# Fitting an antibody to a NUDIX hydrolase

The antibody fragment studied here covered a mixed surface on a NUDIX hydrolase: a helical stretch rich in glutamate, strands lined with small residues, and loops bearing both charged and nonpolar side chains.

Target sequence: MASPTLAVDTVIVYSNGDVVLIERGVEPFKGTWALPGGGVEIGETVEQAAVREAKEETGLDIKLDYLVGVYSDPKRDPRGHTVSIVFRATPVGGELQADTDAARVIRTSDYLNMSLAFDHDLIIRDSLK

Starting heavy and light variable domains: VH: QITLKESGPTLVKPTQTLTLTCTFSGFSLTKRKLGISWIRQPPGKALEWLASIRGNDKTDNNPSLKSRLTVTKDTSKNQVVLTMTNMDPVDTATYYCARGYSDFRDWYIIDIWGQGTLVTVSS VL: DIQMTQSPSSLSTSVGDRVTITCRASQDIGNNLAWYQQKPGKAPKLLIYAASLLQSGVASRFSGSGSGTDFTFTISSLQPEDVATYFCQQSEDPPLTFGQGTKLEIK

Folding the sequences together gives this model.
């Protein structure tokens, strides 16, 4: 029985307005920047998934501030129908992880001038309203 | 820029334990979505997945070989080690290590392969 | 285990011809299928993932289609460097399983 995939993405914003992005290490959109995120696992809430994915991908402990929205366009992910629940969050601990992995992590003020994977450009714009 | 290379003995005798090392560069095996898989190809036959280990140390073994396989990693050396016990002539194959990606929708997509090493099991 | 069956097992054709290879899964795998090229004496190379998406750096003459249980791989115009064995792999459920391969040769 096929169903849409449930994912989360998080707009992590520092007090000075910088946003955390990750560089995708695999297709689709390999080499492009994206919001931290991933799939919701069985047995966790969407909030738990957002916090877990942020820690795994960025090294940061985060506090979820509010729900930005639900992004459900059936074509938003070329791999298949994916619904993302998106939060805005603030770092509260941990250290931004730099590594040699195919995925990199940055903190940037330049995100509005960057082309992002999937629909993440739209998501960031929405989070600023 | 991502590379993987298999190393280990090319000839083993029946009943011996095979130990193969995968040395990789250009990425770190620290994230749960990335993994290294061991896959073998007997001469003239289909590829067979053996085992995988992810950045969070989760391992998965092919159930048909589960009792014979151990996969470990040393993240500081960028190495993954396959141990396979009780080798038999039917285990003669080219052994590959390969980088894979596993997420909620695409399980074990293998995007980059090593060159492989032929292991012959013969008395 | 999900079994993958490829057809044909071998194919000999001419430069410029359209090549079609099929792969059938023993159960529904959605679009969780990849196609690989393995040239003689070389490691496999990923060409197509998610049944129809082209891997970065792969020539546009390669394509894939299908979903569920029936999948097709196509080379629109065969080139001399395409001599290889081609095989599918399902990514729906472990254990990972591969088609037995299609050996492609040029007449």
């Amino acid at each position: 029985m096929a169903s849409p995939t449930l994912a989360v993405d998080t707009v992590i914003v520092y007090s000075n307005g910088d946003v955390v992005l990750i560089e995708r290490g695999v297709e689709p959109f390999k080499g492009t920047w994206a919001l931290p995120g991933g799939g919701v696992e069985i047995g966790e809430t969407v909030e738990q998934a957002a916090v877990r994915e942020a820690k795994e991908e960025t090294g940061l402990d985060i506090k979820l501030d509010y729900l930005v929205g639900v992004y459900s366009d059936p074509k938003r992910d070329p791999r298949g129908h994916t619904v993302s629940i998106v939060f805005r969050a603030t770092p509260v601990g941990g250290e931004l992880q730099a590594d040699t992995d195919a995925a990199r992590v940055i903190r940037t003020s330049d995100y509005l001038n960057m082309s992002l994977a999937f629909d993440h450009d739209l998501i960031i714009r929405d989070s600023l309203k | 820029q991502i590379t993987l290379k298999e190393s280990g003995p090319t000839l083993v005798k029946p009943t011996q334990t095979l130990t193969l090392t995968c040395t990789f560069s250009g990425f770190s095996l620290t994230k749960r979505k990335l993994g290294i898989s061991w896959i073998r190809q007997p001469p003239g036959k289909a590829l067979e997945w053996l085992a995988s280990i992810r950045g969070n140390d989760k391992t998965d073994n092919n159930p048909s070989l589960k009792s014979r396989l151990t996969v470990t990693k040393d993240t500081s050396k960028n190495q993954v080690v396959l141990t396979m016990t009780n080798m038999d002539p039917v285990d003669t194959a080219t052994y590959y290590c390969a980088r894979g990606y596993s997420d909620f929708r695409d399980w074990y997509i293998i995007d980059i392969w090593g060159q492989g090493t032929l292991v012959t099991v013969s008395s | 285990d999900i079994q993958m069956t490829q057809s044909p097992s071998s194919l000999s054709t001419s430069v410029g011809d359209r090549v079609t290879i099929t792969c059938r899964a023993s159960q529904d795998i959605g679009n969780n299928l990849a196609w690989y090229q393995q040239k003689p004496g070389k490691a496999p190379k990923l060409l197509i993932y998610a049944a129809s998406l082209l891997q970065s750096g792969v020539a546009s003459r390669f394509s894939g289609s299908g979903s569920g249980t029936d999948f097709t791989f196509t080379i629109s115009s065969l080139q001399p460097e395409d001599v290889a064995t081609y095989f599918c792999q399902q990514s729906e459920d472990p254990p990972l399983t591969f088609g037995q391969g299609t050996k492609l040769e040029i007449k």

Binder residues are labelled heavy or light, and numbering runs sequentially along each chain, not by an antibody scheme. All structures and effects came from comparing computer-predicted interfaces, and none was measured. Each step was built on, and judged against, the best design so far, called the reference.

## 1. Heavy F104Y

Incorporating heavy F104Y was predicted to leave affinity about the same. This CDR-H3 phenylalanine lay against target T5, A7, G38, G39 and T82. Tyrosine kept most of that footprint and added hydrogen bonds to target D77 and R79, which perhaps only repaid the cost of taking its hydroxyl out of water.

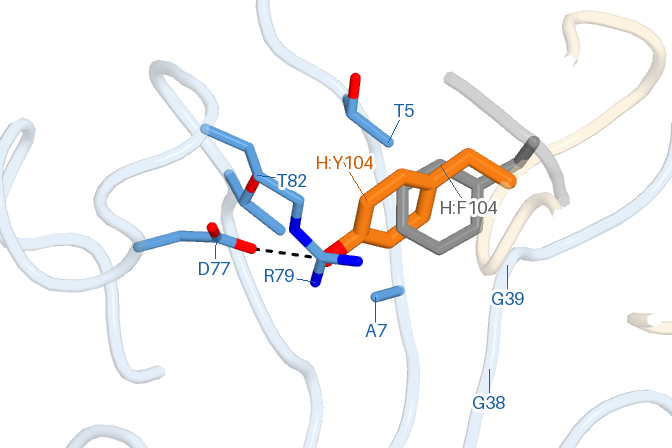
Heavy F104Y, with the old side chain gray and the new one orange, near target T5, D77 and R79 in blue. Each close-up shows one of several predicted models, with close polar atoms joined by dashes; the description keeps to bonds found in a majority of the models.

## 2. Heavy D111L / light L53I

The thing to know about heavy D111L / light L53I is that it weakened the predicted interaction. Heavy D111 had only grazed target V26, while light L53 rested on target P78 and R79. The variant could not be placed reliably, so neither its contacts nor the responsible substitution could be identified.

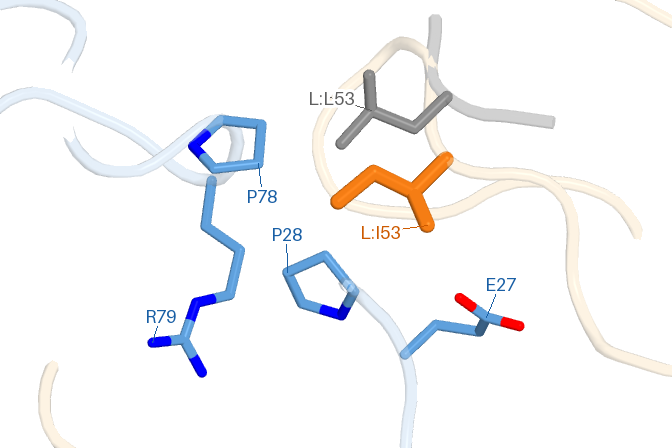
Light L53I with target E27, P28, P78 and R79.

## 3. Heavy F104W

With heavy F104W, modelled binding held steady versus the reference. Tryptophan met the same strand residues as phenylalanine, suggesting that this patch had room for a larger ring but little use for it.

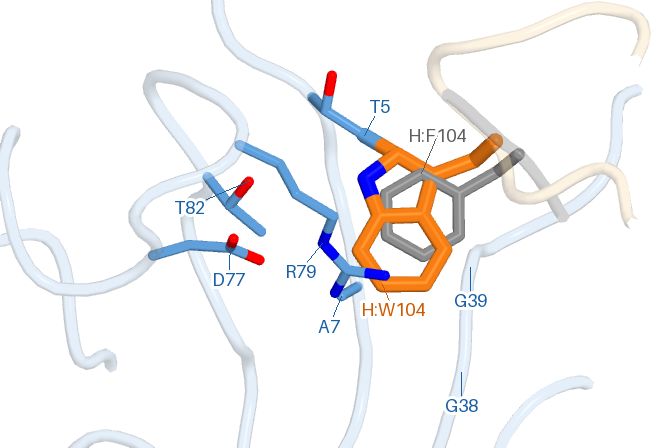
Heavy F104W with target T5, A7, G38, G39 and T82.

## 4. Heavy R105K

Incorporating heavy R105K did not appreciably alter computed affinity. Neither side chain made a lasting contact with the target, and the positive charge was preserved.

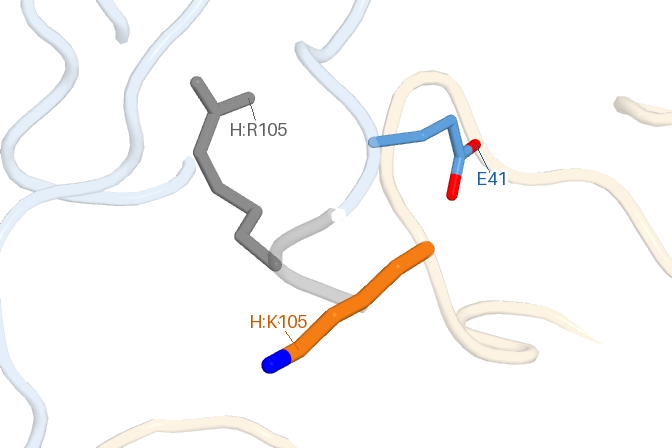
Heavy R105K near target E41, with the old binder overlaid on the new pose.

## 5. Heavy L34I

Heavy L34I left the predicted interaction much as it was. Leucine and its isomer isoleucine both just brushed target D101, so moving the branch point probably changed little that the target could sense.

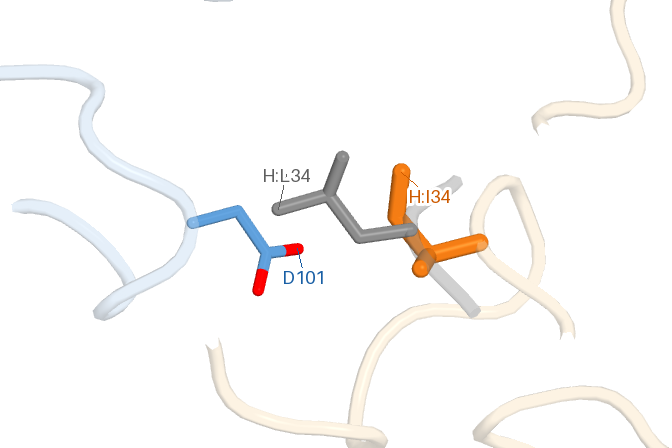
Heavy L34I beside target D101.

## 6. Heavy K31R

With heavy K31R, modelled binding stayed level with the reference. Lysine had leaned on target D101, whereas arginine formed salt bridges with target E57, D99 and D101. These contacts did not explain the flat result, although salt bridges often yield little when water competes for the charges.

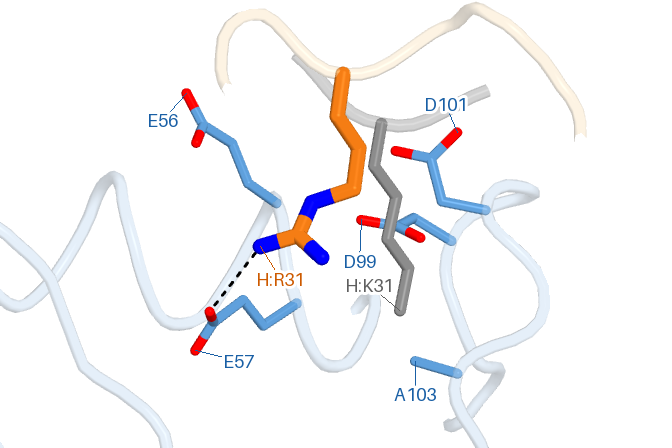
Heavy K31R with target E57, D99 and D101.

## 7. Heavy D103E / light G30S

Incorporating heavy D103E / light G30S boosted predicted affinity, and this design became the reference. Heavy D103 had paired with target R79. Glutamate, longer by a methylene group, kept that salt bridge, added another to target R24 and settled against target V26. Light S30 made a glancing contact with target A2, where glycine had made no steady one. The longer reach of the acid seemed the likelier cause, but the substitutions were never tested apart.

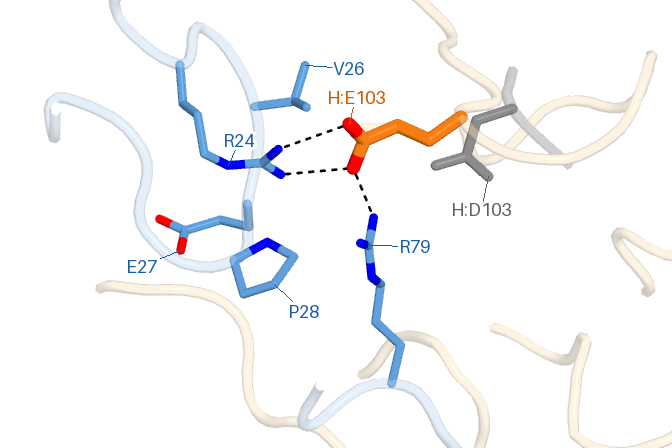
Heavy D103E with target R24, V26 and R79.

## 8. Heavy K31T

The thing to know about heavy K31T is that it left the computed interaction essentially alone. In the new reference, lysine only skimmed target E56, E57, Q97 and A103. Threonine was similarly loose beside target E56 and D101, so this positive charge appeared dispensable.

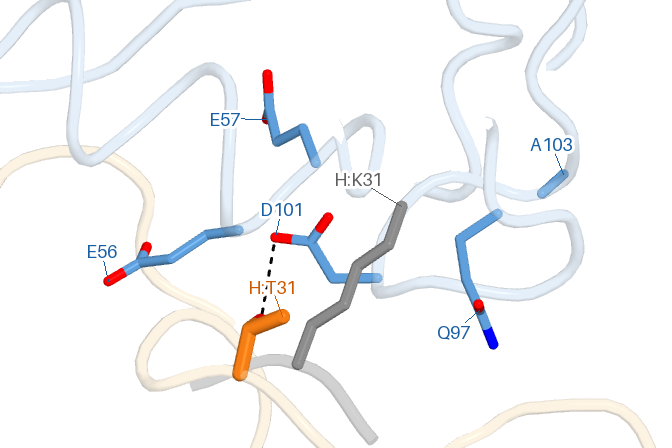
Heavy K31T with target E56, E57 and D101.

## 9. Heavy K31D/K33N

With heavy K31D/K33N, predicted binding deteriorated sharply versus the reference. Heavy K33 had formed salt bridges with target E53 and E57 and a hydrogen bond to the backbone of target G37. Neither new residue held a steady contact. Since heavy position 31 had tolerated losing its charge, removing heavy K33 was probably the main cost, though placing aspartate near an acidic helix may have added repulsion.

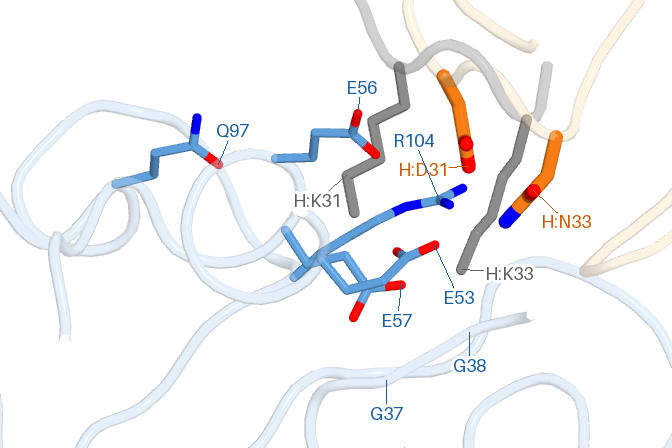
Heavy K31D/K33N with target G37, E53, E56 and E57.

## 10. Heavy L34M

Incorporating heavy L34M made little difference to expected affinity. Leucine had faintly touched target V26 in this reference, and methionine found no stable partner, again suggesting a peripheral position.

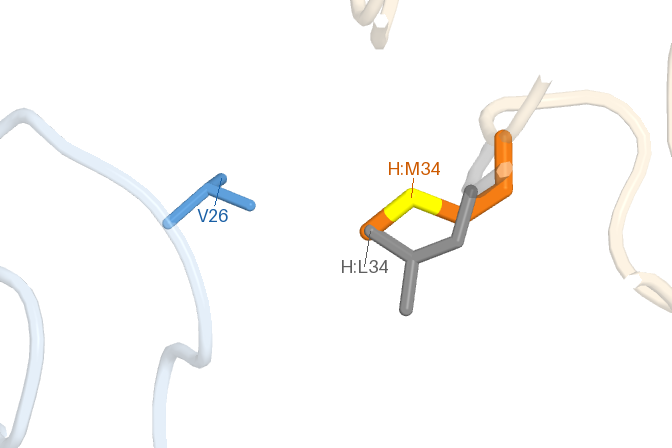
Heavy L34M near target V26.

## 11. Heavy S28N

Heavy S28N neither strengthened nor weakened the modelled interaction appreciably. Serine's hydrogen bond to target D101 gave way to a slight contact between asparagine and target T100, so that bond apparently contributed little.

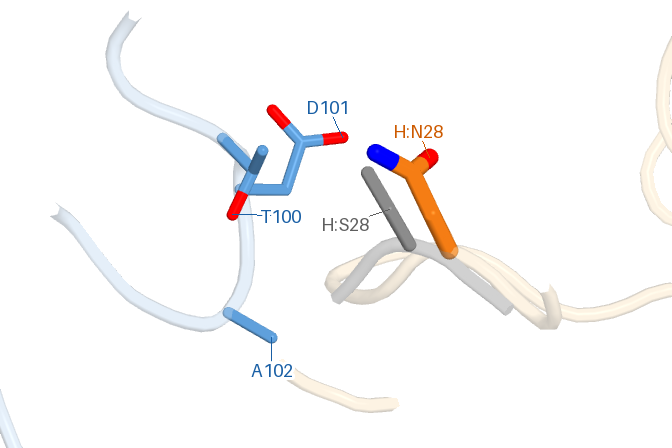
Heavy S28N with target T100, D101 and A102.

## 12. Heavy F27H

With heavy F27H, computed binding held steady. Phenylalanine had skirted target D101 and A102, and the more polar histidine only grazed target D101. With so little contact, the character of the ring seemed unimportant.

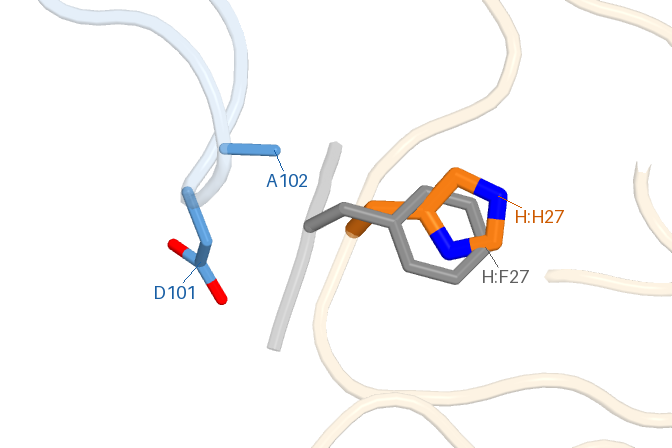
Heavy F27H with target D101 and A102.

## 13. Heavy R32N / light N31D

Incorporating heavy R32N / light N31D reduced predicted affinity. Despite lying near the positive target R52, heavy R32 had formed salt bridges with target E41, E53 and E56. The short, neutral asparagine merely rested against target E56. Light D31 also lost the hydrogen bond that light N31 had made to the backbone of target R79. Losing the salt bridges plausibly mattered most, but either substitution could have contributed.

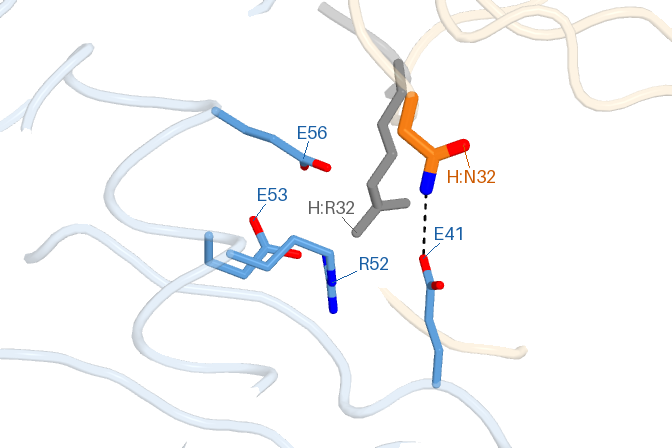
Heavy R32N with target E41, R52, E53 and E56.

## 14. Heavy F104V

The thing to know about heavy F104V is that the predicted interaction stayed about as strong. Valine kept contact with target T5 and G39 but not R79, while heavy R105 gained a hydrogen bond to target T5. An aromatic ring was apparently not required here.

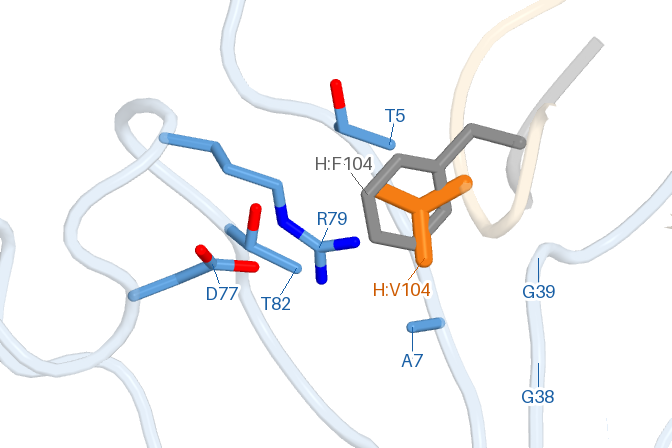
Heavy F104V with target T5, G39 and R79.

## 15. Light Q55T

With light Q55T, modelled binding improved over the reference, and the substitution was carried forward. This CDR-L2 glutamine had scarcely reached target E27, whereas threonine sat against it. Nearby, light Y49 regained contact with target P28, and the backbone of light S56 hydrogen-bonded to target E27. The compact side chain may have let these loops fit together more closely.

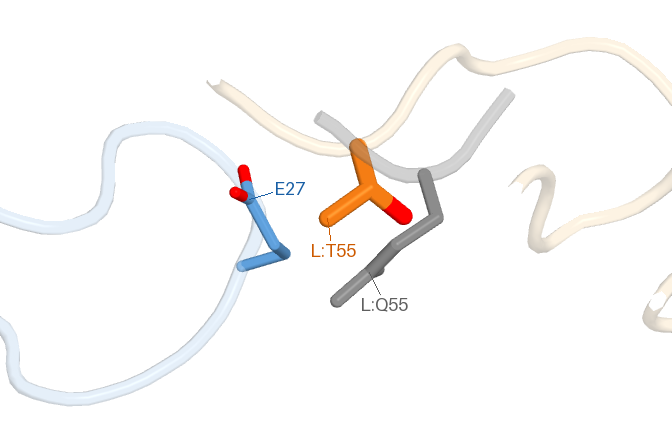
Light Q55T beside target E27.

## 16. Heavy K31T / light N32K

Incorporating heavy K31T / light N32K left computed affinity about unchanged. Heavy T31 lay more firmly on target E56 than lysine had, and light position 32 had no steady contact before or after. A new backbone hydrogen bond between heavy E103 and target G39 brought no evident benefit.

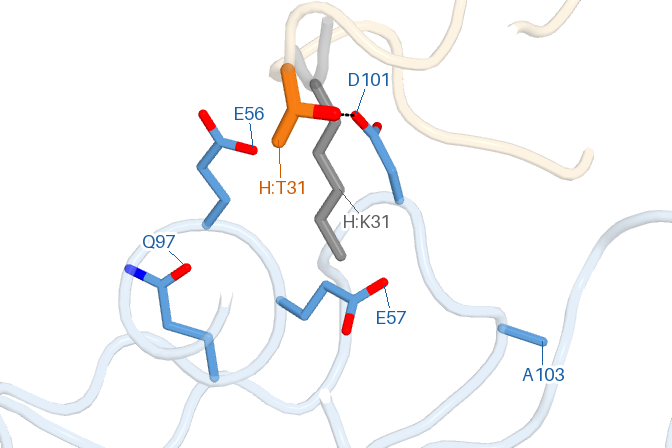
Heavy K31T with target E56, E57 and D101.

## 17. Heavy F27L/R99N

Heavy F27L/R99N weakened the predicted interaction. Heavy R99 had hydrogen-bonded to the backbone of target G25, though close to the positive target K30. Asparagine removed that like-charge pairing but lost the bond, and heavy Y101 lost its own to the backbone of target E27. Heavy position 27 remained marginal and had earlier tolerated histidine, making heavy R99N the likelier, though unproven, cause.

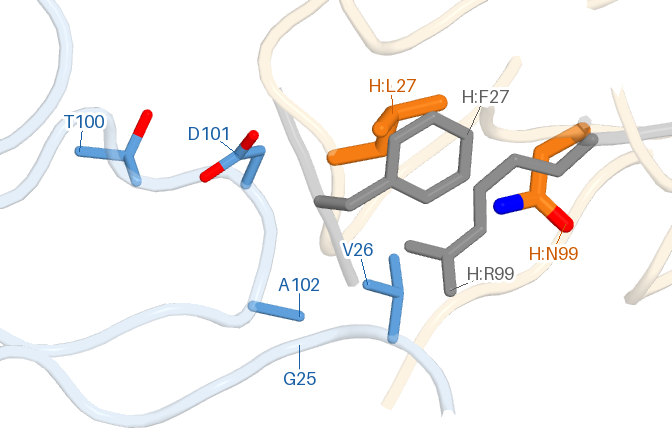
Heavy F27L/R99N with target G25, V26, T100 and D101.

## The resulting design and what the target favored

The best design carried heavy D103E / light G30S / light Q55T. Its predicted binding was far better than that of the start, with moderate confidence in the modelled interface.

Final sequences: VH: QITLKESGPTLVKPTQTLTLTCTFSGFSLTKRKLGISWIRQPPGKALEWLASIRGNDKTDNNPSLKSRLTVTKDTSKNQVVLTMTNMDPVDTATYYCARGYSEFRDWYIIDIWGQGTLVTVSS VL: DIQMTQSPSSLSTSVGDRVTITCRASQDISNNLAWYQQKPGKAPKLLIYAASLLTSGVASRFSGSGSGTDFTFTISSLQPEDVATYFCQQSEDPPLTFGQGTKLEIK

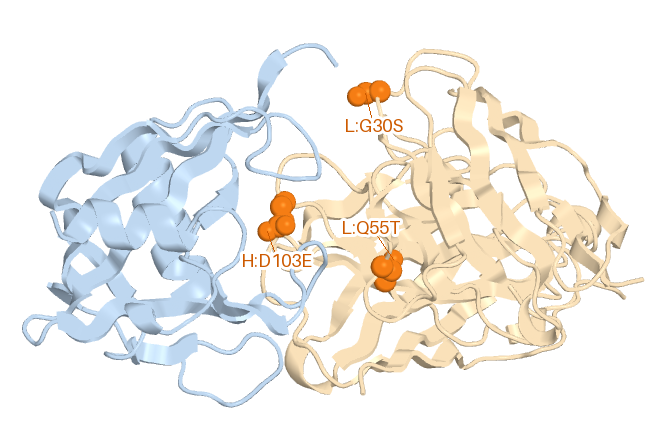
The final complex, with the target pale blue, the binder pale orange and the side chains changed from the start as orange spheres.

The predictions favored long, positive side chains at heavy 32 and 33, facing target E41, E53, E56 and E57, and a glutamate at heavy 103 reaching both target R24 and R79. Along the target loop from G25 to P28, they favored keeping the backbone hydrogen bonds made by heavy R99 and Y101, with a compact threonine at light 55 accompanying light Y49 and S56. Light N31 offered a hydrogen bond to target R79, and light L53 a nonpolar surface to target P78 and R79. Of these preferences, only light T55 was tested alone.

Heavy 104 accepted aromatic rings or valine, and most substitutions at the fringe of CDR-H1 made little difference, even when they added salt bridges. The predictions argued against the variants that replaced heavy R32, K33 or R99 with a short, neutral residue, especially the one that also put an acid near the target's glutamates, and against combining heavy D111L with light L53I.